# Nanobody designs against an Hpt domain-containing protein

Target, an Hpt domain-containing protein from Georgenia: MLSELLQERTTVARIVHEVETSAGRAQVSEVLLDPAPLRALVDDLGLEVAQVFVQRFVHQLPFRVDQLRLAVRAGDAEREYDAAHSLASASSMVGARALSWIALDWATAAVTGRRTPGLAGLVRLRRVASETLAILGGDPS

Starting nanobody binder and first template, numbered sequentially along the chain: QVQLQESGGGLVQAGGSLRLSCAVSGISLSYLWMYWYRQAPGKQRELVAIILDDGFTAYADSAKGRFTISRDNTKNTVYLQMDNLKPEDTAVYYCNANLGGVHYWGQGTQVTVSS

Modelled complex:
């Protein structure tokens, strides 16, 4: 009986349920995660595929952040734009709102020739990435 | 500026095949998540297929086993191969890119499947 209470414990189902109901549960910041993209994935492709999308995002996020870091250290503006843009696209798909906004602003700065946030901006980015991972089922930092 | 241009639609008999193309300009396809949607008259736009920047693909139930999304990064182009077409597949097909919550759409290409 108790073990069966865990049957609906898939990461995506849990996230959508917790964000949408919020009452009586630990609050998930709507600044960090927008449930609408994940709900749309579930509606369009089913829960199992939506889980794969989240799992791939979580697995790849440290790599995407590191690619941006490497581009910044190299002083390679084109690589920096590409890495920021890739992070923004991946983040928007799973509803990682704060990450997608930071990455899009970063990409916009890079493509318009404005100064990007640089190494100092990576502190904020890594913090938001860690918080996002905690919500989506990554290890708590 | 990001622009998407679909082509390859047309009239085909049931059981036939079509290949749609989506040429992307203003941004490298290799960093985008790309989508095909369709909209039949009087219906809501529905997702057909997704391809991620790492090549992972997923399909709506109506497309599984019959449609294949792919890309060619050297041509900056995404494709939708549609096989065993049915009259129910008749729709305007749109490619889409989503970056930071902003959707970029092509103009659409008409696919008509006659019985």
């Amino acid at each position: 009986m108790l073990s069966e209470l865990l049957q609906e414990r898939t990461t995506v189902a849990r996230i959508v349920h917790e964000v949408e109901t919020s009452a009586g549960r630990a609050q998930v910041s709507e600044v960090l995660l927008d449930p609408a993209p994940l709900r749309a994935l579930v509606d369009d492709l089913g829960l199992e595929v939506a889980q794969v999308f989240v799992q791939r995002f979580v697995h790849q996020l440290p790599f995407r952040v590191d690619q941006l870091r490497l581009a910044v250290r190299a002083g390679d503006a084109e690589r920096e734009y590409d890495a920021a843009h890739s992070l923004a696209s991946a983040s928007s798909m799973v509803g990682a709102r704060a990450l997608s906004w930071i990455a899009l602003d970063w990409a916009t700065a890079a493509v318009t020739g404005r100064r990007t946030p640089g190494l100092a901006g990576l502190v904020r980015l890594r913090r938001v990435a860690s918080e996002t991972l905690a919500i989506l089922g990554g290890d708590p930092s | 500026q990001v622009q998407l241009q679909e082509s390859g639609g047309g009239l085909v008999q049931a059981g036939g095949s079509l290949r749609l193309s989506c040429a992307v300009s203003g941004i490298s396809l290799s960093y985008l998540w790309m989508y095909w949607y369709r909209q039949a008259p009087g219906k809501q736009r529905e997702l057909v297929a997704i391809i991620l920047d790492d090549g992972f693909t997923a399909y709506a139930d109506s497309a599984k086993g019959r449609f294949t999304i792919s890309r060619d990064n050297t041509k900056n182009t995404v494709y939708l191969q549609m096989d065993n077409l049915k009259p129910e597949d008749t729709a305007v097909y749109y490619c889409n890119a989503n970056l930071g919550g902003v959707h970029y759409w092509g103009q659409g290409t008409q696919v008509t499947v006659s019985s």

All structures and binding outcomes here were computed, and none was measured.

## 1. Position 58

The first design put leucine in place of Ala58, a binder CDR2 residue that lay against the target's Phe53. As modeled, this appeared to impair binding, and the template was kept. Leucine reached target Val49 as well, but the binder's Phe56 lost its contact with Phe53. The added bulk may have disturbed its neighbors' packing.

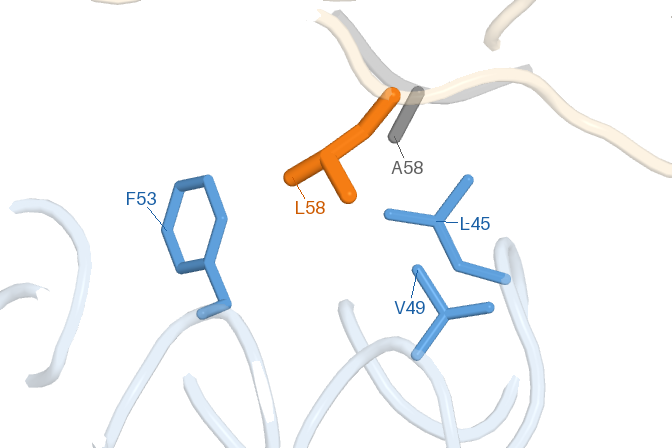
Leucine in place of binder Ala58 near target Leu45, Val49 and Phe53, with the old side chain gray, the new one orange and target residues blue. Throughout, dashed lines are the polar contacts of just the one model drawn; some don't hold up in repeat predictions, and the text doesn't count them.

## 2. Position 31

Phenylalanine went in place of Tyr31, which in the binder's CDR1 hydrogen-bonded to target Asp82 and touched Ser86. For predicted binding, the mutation was roughly neutral, and it was not kept. The ring still rested on Asp82 without the hydrogen bond, suggesting that the hydroxyl contributed little.

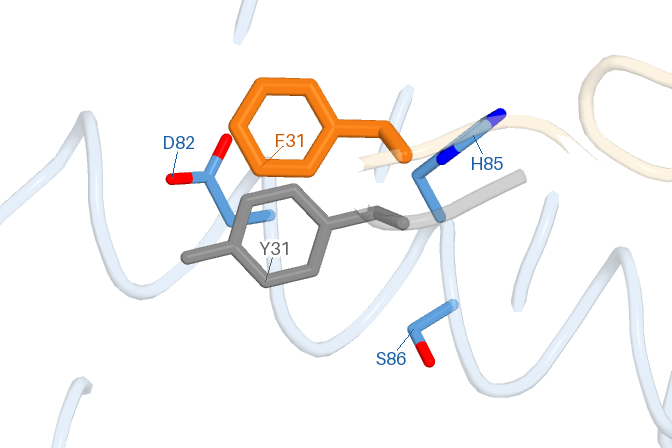
Phenylalanine in place of binder Tyr31, with target Asp82, His85 and Ser86.

## 3. Positions 31 and 52

This design had arginine in place of Tyr31 and phenylalanine in place of Leu52. These binder residues had touched target Asp82 and Ser86, and target Phe53, respectively. Computed binding fell far below the template's, and both mutations were dropped. No reliable complex emerged. A ring at 52 might have crowded Phe53, but the two effects could not be separated.

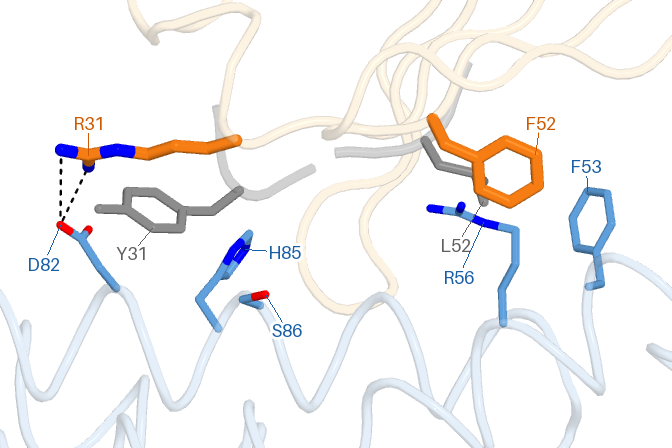
Arginine in place of binder Tyr31 and phenylalanine in place of Leu52, with target Phe53, Arg56, Asp82, His85 and Ser86.

## 4. Position 99

Asparagine was tried in place of Leu99, a binder CDR3 residue that packed against target His85, Ala88, Ser89 and Leu104. The prediction was that this strengthened binding, and the design became the template. Asparagine kept only His85 as a partner, but now hydrogen-bonded to it. A polar match to the histidine apparently outweighed broader nonpolar contact.

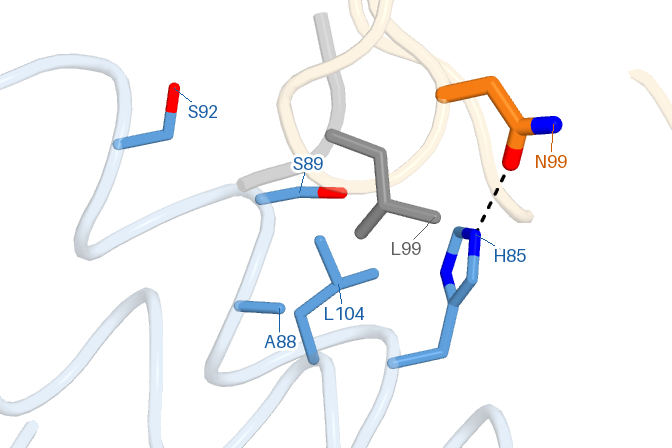
Asparagine in place of binder Leu99, with target His85, Ala88, Ser89, Ser92 and Leu104.

## 5. Position 54

Histidine went in place of Asp54, whose carboxylate in the binder's CDR2 formed a salt bridge with target Arg56 and a hydrogen bond with Gln60. In the model, this appeared to impair binding severely, so aspartate stayed. The binder could not be placed with confidence, probably because histidine offered the arginine no negative charge.

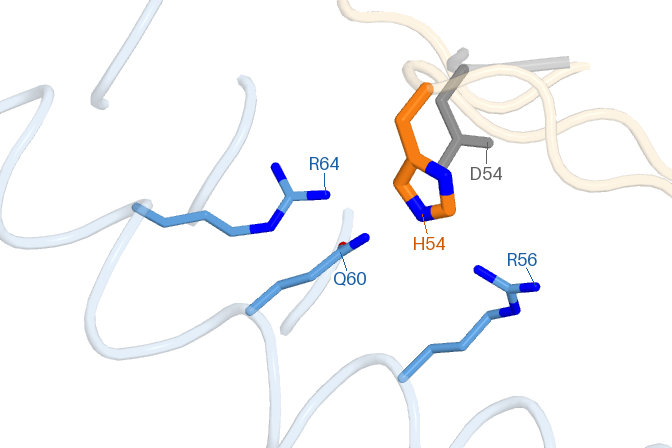
Histidine in place of binder Asp54, with target Arg56, Gln60 and Arg64.

## 6. Positions 31 and 52

The binder received valine in place of Tyr31, the partner of target Asp82, and arginine in place of Leu52, which lay on target Phe53. As far as predicted binding went, the pair was highly detrimental and was discarded. The binding arrangement was uncertain. A positive charge on a hydrophobic patch near target arginines was a plausible cause, though valine could have contributed.

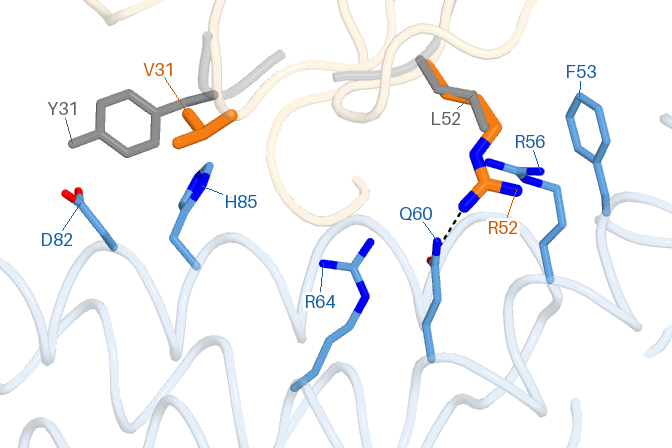
Arginine in place of binder Leu52 and valine in place of Tyr31, with target Phe53, Arg56, Gln60, Arg64, Asp82 and His85.

## 7. Positions 54 and 56

Glutamate went in place of both Asp54 and Phe56 on the binder. The aspartate had engaged target Arg56 and Gln60, while the ring had covered target Val52, Phe53 and Arg56. Modeled binding dropped sharply, leaving the template unchanged. No dependable structure resulted. Since position 54 kept its charge, losing the hydrophobic ring seemed the likelier cause, although neither mutation was isolated.

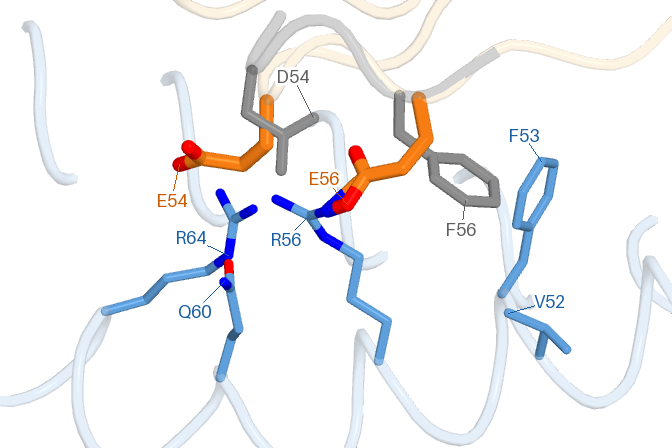
Glutamate in place of binder Phe56 and Asp54, with target Val52, Phe53, Arg56, Gln60 and Arg64.

## 8. Position 98

This design put aspartate in place of Asn98, a binder CDR3 residue that only grazed target Ser89 and Ser92. The mutation was expected to weaken binding greatly and was set aside. The model found no convincing complex, and the faint original contacts did not explain so large an effect.

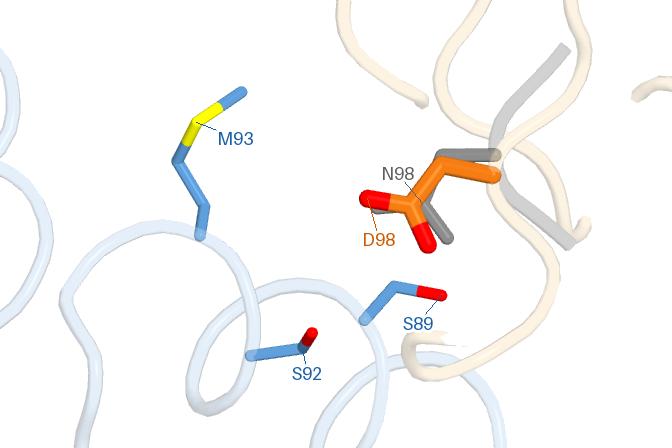
Aspartate in place of binder Asn98, with target Ser89, Ser92 and Met93.

## 9. Position 56

Tryptophan was tried in place of Phe56, the binder ring on target Val52, Phe53 and Arg56. As modeled, it appeared to impair binding, so phenylalanine stayed. Tryptophan touched the same residues, but the binder's Ile50 and Ala58 lost contact with target Phe53. Despite gains elsewhere, the larger ring seemed to fit this shared patch less well.

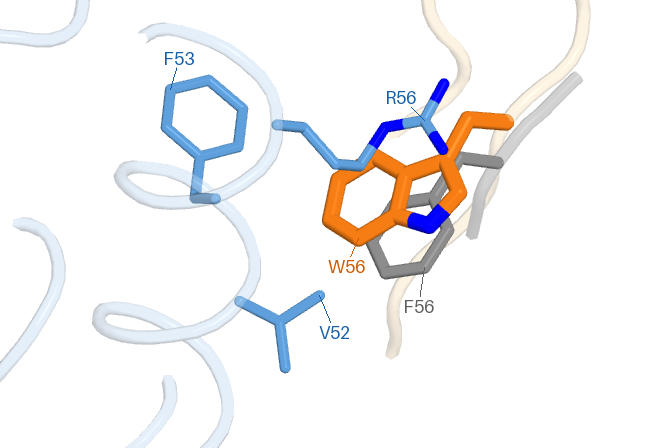
Tryptophan in place of binder Phe56, with target Val52, Phe53 and Arg56.

## 10. Position 31

Glutamine went in place of Tyr31, removing the binder ring that packed against and hydrogen-bonded to target Asp82. For computed binding this was about neutral, and the template stood. Glutamine merely brushed target Asp82 and His85, so this template seemed to depend little on position 31. That shifted suspicion toward the Leu52 mutations in designs 3 and 6.

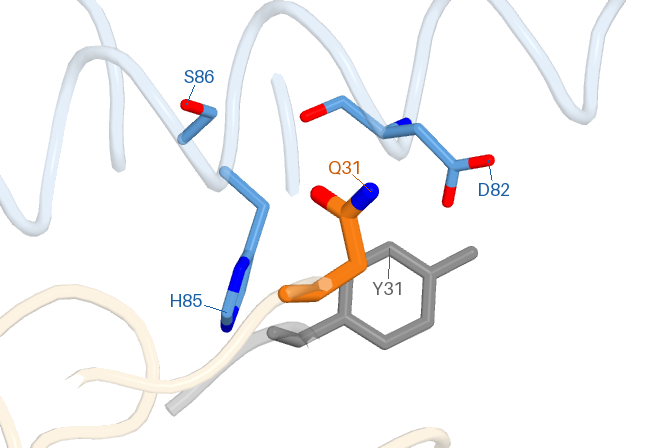
Glutamine in place of binder Tyr31, with target Asp82, His85 and Ser86.

## 11. Position 54

The binder received serine in place of Asp54, the partner of target Arg56 and Gln60. Predicted binding was far lower than the template's, and serine was not kept. No trustworthy complex was obtained. Serine is small and can hydrogen-bond, so this result and that for histidine pointed to a need for negative charge.

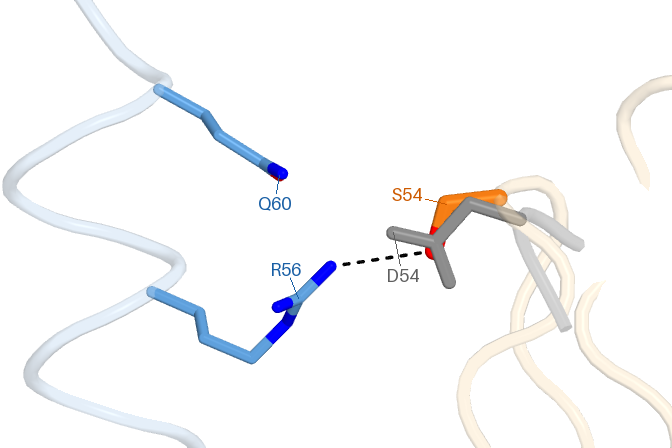
Serine in place of binder Asp54, with target Arg56 and Gln60.

## 12. Positions 33 and 54

This design had methionine in place of Trp33, a binder CDR1 residue resting on target Ala90 and Met93, and glutamate in place of Asp54, which engaged target Arg56 and Gln60. The pair was expected to leave binding about unchanged and was not adopted. Methionine kept the tryptophan's contacts and added target Ser89. Glutamate preserved the salt bridge, though it only packed against Gln60. Either acid thus seemed workable at 54, unless the two mutations had offset each other.

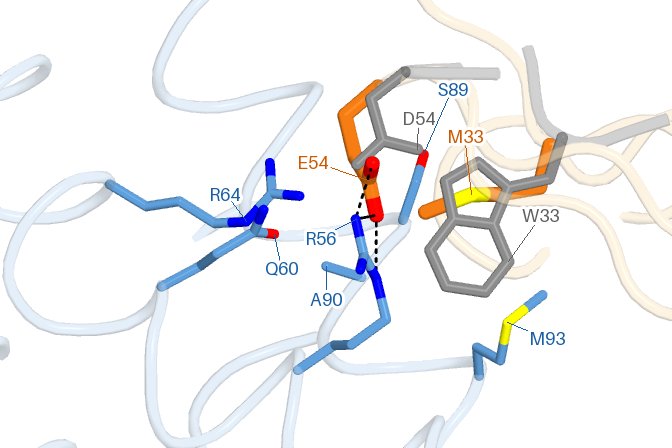
Methionine in place of binder Trp33 and glutamate in place of Asp54, with target Arg56, Gln60, Arg64, Ser89, Ala90 and Met93.

## 13. Position 33

Tyrosine went in place of Trp33, the binder ring against target Ala90 and Met93. In the model, it appeared to enhance binding greatly, and this design, still carrying Asn99, became the template. Tyrosine also packed against target Ser89. The binder's Tyr31 gained contact with target Tyr81 and His85, and its Leu52 with target Met93. The narrower ring may have let both loops settle closer while still covering the helix.

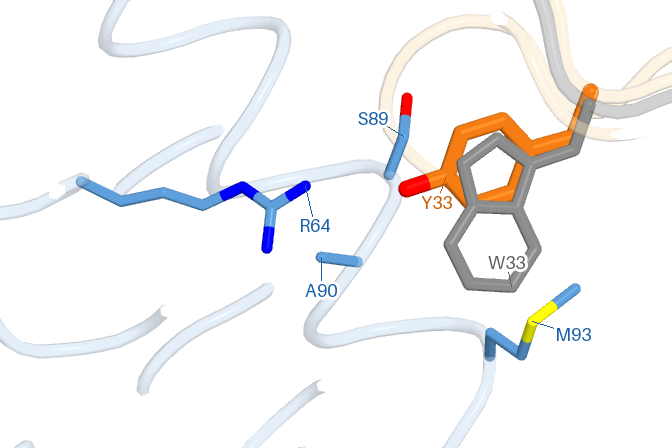
Tyrosine in place of binder Trp33, with target Arg64, Ser89, Ala90 and Met93.

## 14. Position 98

Aspartate was tried again in place of Asn98, which in the new binder hydrogen-bonded to the backbone of target Ser89. As far as modeled binding went, it was roughly neutral, and asparagine stayed. Aspartate made no stable contact, while the binder's Tyr33 gained a hydrogen bond to the backbone of target Ala90. The contrast with design 8 suggested that the Tyr33 interface could absorb a change that the earlier one could not.

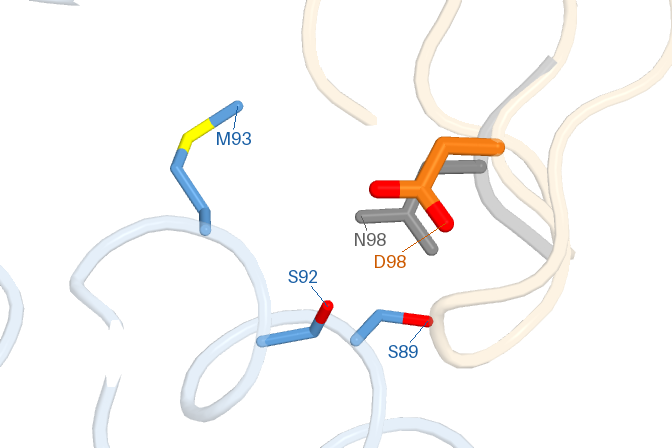
Aspartate in place of binder Asn98, with target Ser89, Ser92 and Met93.

## 15. Position 33

The binder received isoleucine in place of Tyr33, which lay across target Ser89, Ala90 and Met93. Computed binding went down, so tyrosine was retained. Isoleucine missed Ala90, and the binder's Leu52 came away from target Phe53 and Met93. New polar contacts, including a salt bridge from binder Asp53 to target Arg64, did not compensate. A short, branched side chain probably filled the site less well.

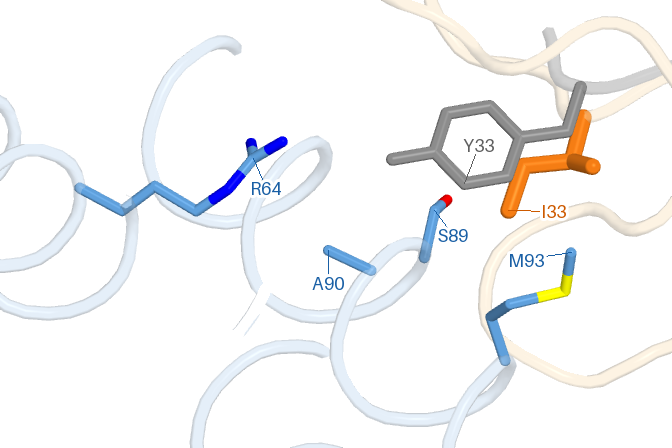
Isoleucine in place of binder Tyr33, with target Arg64, Ser89, Ala90 and Met93.

## 16. Positions 33 and 58

This design had serine in place of Tyr33 and valine in place of Ala58. The binder's tyrosine had covered target Ser89, Ala90 and Met93, and its alanine had touched target Leu45 and Phe53. The prediction was that the pair weakened binding greatly, and it was dropped. Serine scarcely reached Met93, while valine added target Val49, as leucine had. Lost packing at 33 and extra bulk at 58 could both have contributed.

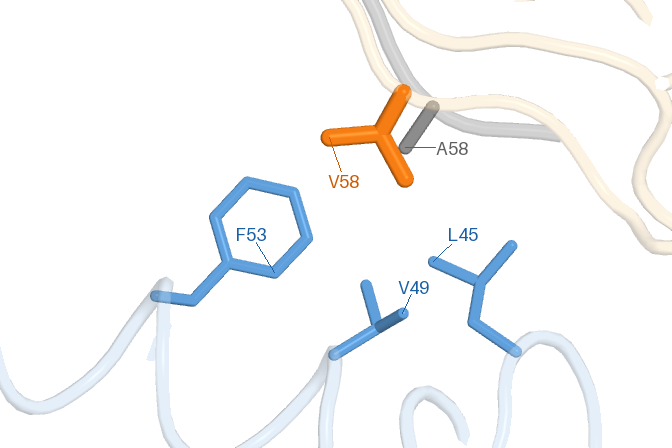
Valine in place of binder Ala58, with target Leu45, Val49 and Phe53.

## 17. Positions 57 and 100

Alanine went in place of both Thr57 and Gly100 on the binder. The CDR2 threonine had no lasting target contact, while the CDR3 glycine's backbone hydrogen-bonded to target His85 and Ser89. As modeled, the pair appeared to enhance binding, and both entered the template. Ala57 stayed clear of the target, and Ala100 traded the backbone bonds for packing on His85. Binder Tyr33 gained a hydrogen bond to the backbone of target Ala90, though binder Tyr35 and Leu52 lost contact with target Met93. The new methyl at 100 may have helped, but neither mutation was tested alone.

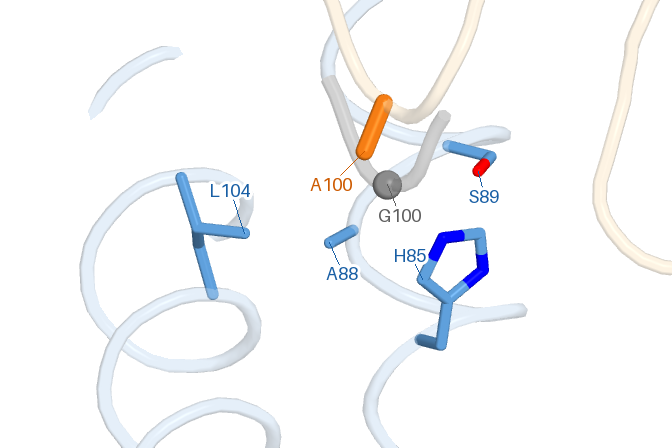
Alanine in place of binder Gly100, with target His85, Ala88, Ser89 and Leu104.

## 18. Positions 33 and 50

The binder received asparagine in place of Tyr33, which engaged target Ser89, Ala90 and Met93, and arginine in place of Ile50, a CDR2 residue on target Phe53 and Met93. For predicted binding, the pair was highly detrimental and was not kept. The binder had no well-defined placement. Either mutation could have spoiled the hydrophobic packing around Met93.

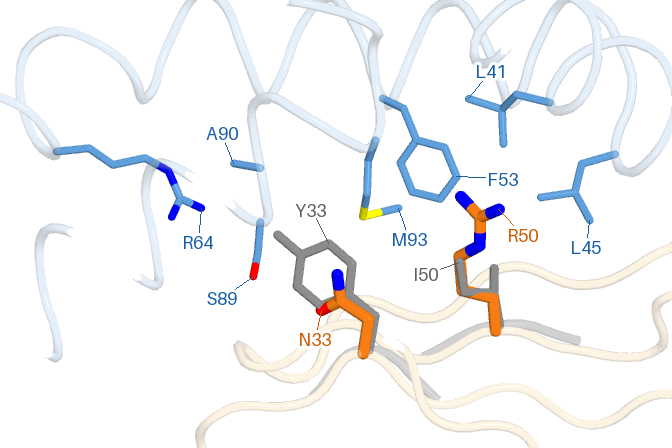
Arginine in place of binder Ile50 and asparagine in place of Tyr33, with target Leu41, Leu45, Phe53, Arg64, Ser89, Ala90 and Met93.

## The final design and what the target favored

Design 17 was the best overall, with a confidently modeled interface and far better predicted binding than the start. It carried tyrosine in place of Trp33, asparagine in place of Leu99, and alanine in place of both Thr57 and Gly100.

Final binder: QVQLQESGGGLVQAGGSLRLSCAVSGISLSYLYMYWYRQAPGKQRELVAIILDDGFAAYADSAKGRFTISRDNTKNTVYLQMDNLKPEDTAVYYCNANNAGVHYWGQGTQVTVSS

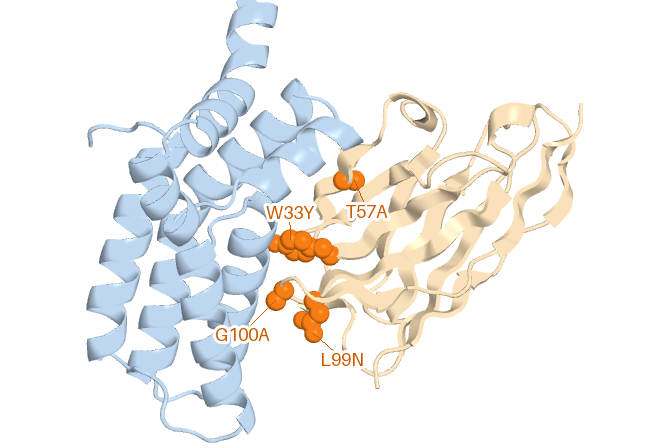
The whole final complex, with the target pale blue, the binder pale orange and side chains that differ from the start as orange spheres.

The predictions favored closely fitted hydrophobic side chains around the target's Phe53, supplied by binder Ile50, Leu52, Phe56 and a small Ala58. Beside them, the binder's framework Leu47, never varied, rested on target Asp44 and Leu45. Binder position 54 called for an acid facing target Arg56, and tyrosine at 33 was the best fit tried against target Ser89, Ala90 and Met93. At target His85, the models preferred a hydrogen-bonding asparagine at binder position 99, with Ala100 favored only as tested alongside Ala57. Binder position 31 tolerated phenylalanine and glutamine in the earlier templates.

The predictions argued against removing the charge at binder position 54, enlarging 56 or 58, and putting short side chains at 33. Charges at 50, 52 or 56 also looked unfavorable, though they appeared only in paired mutations. Aspartate at 98 offered no gain and, in one template, carried a large predicted cost.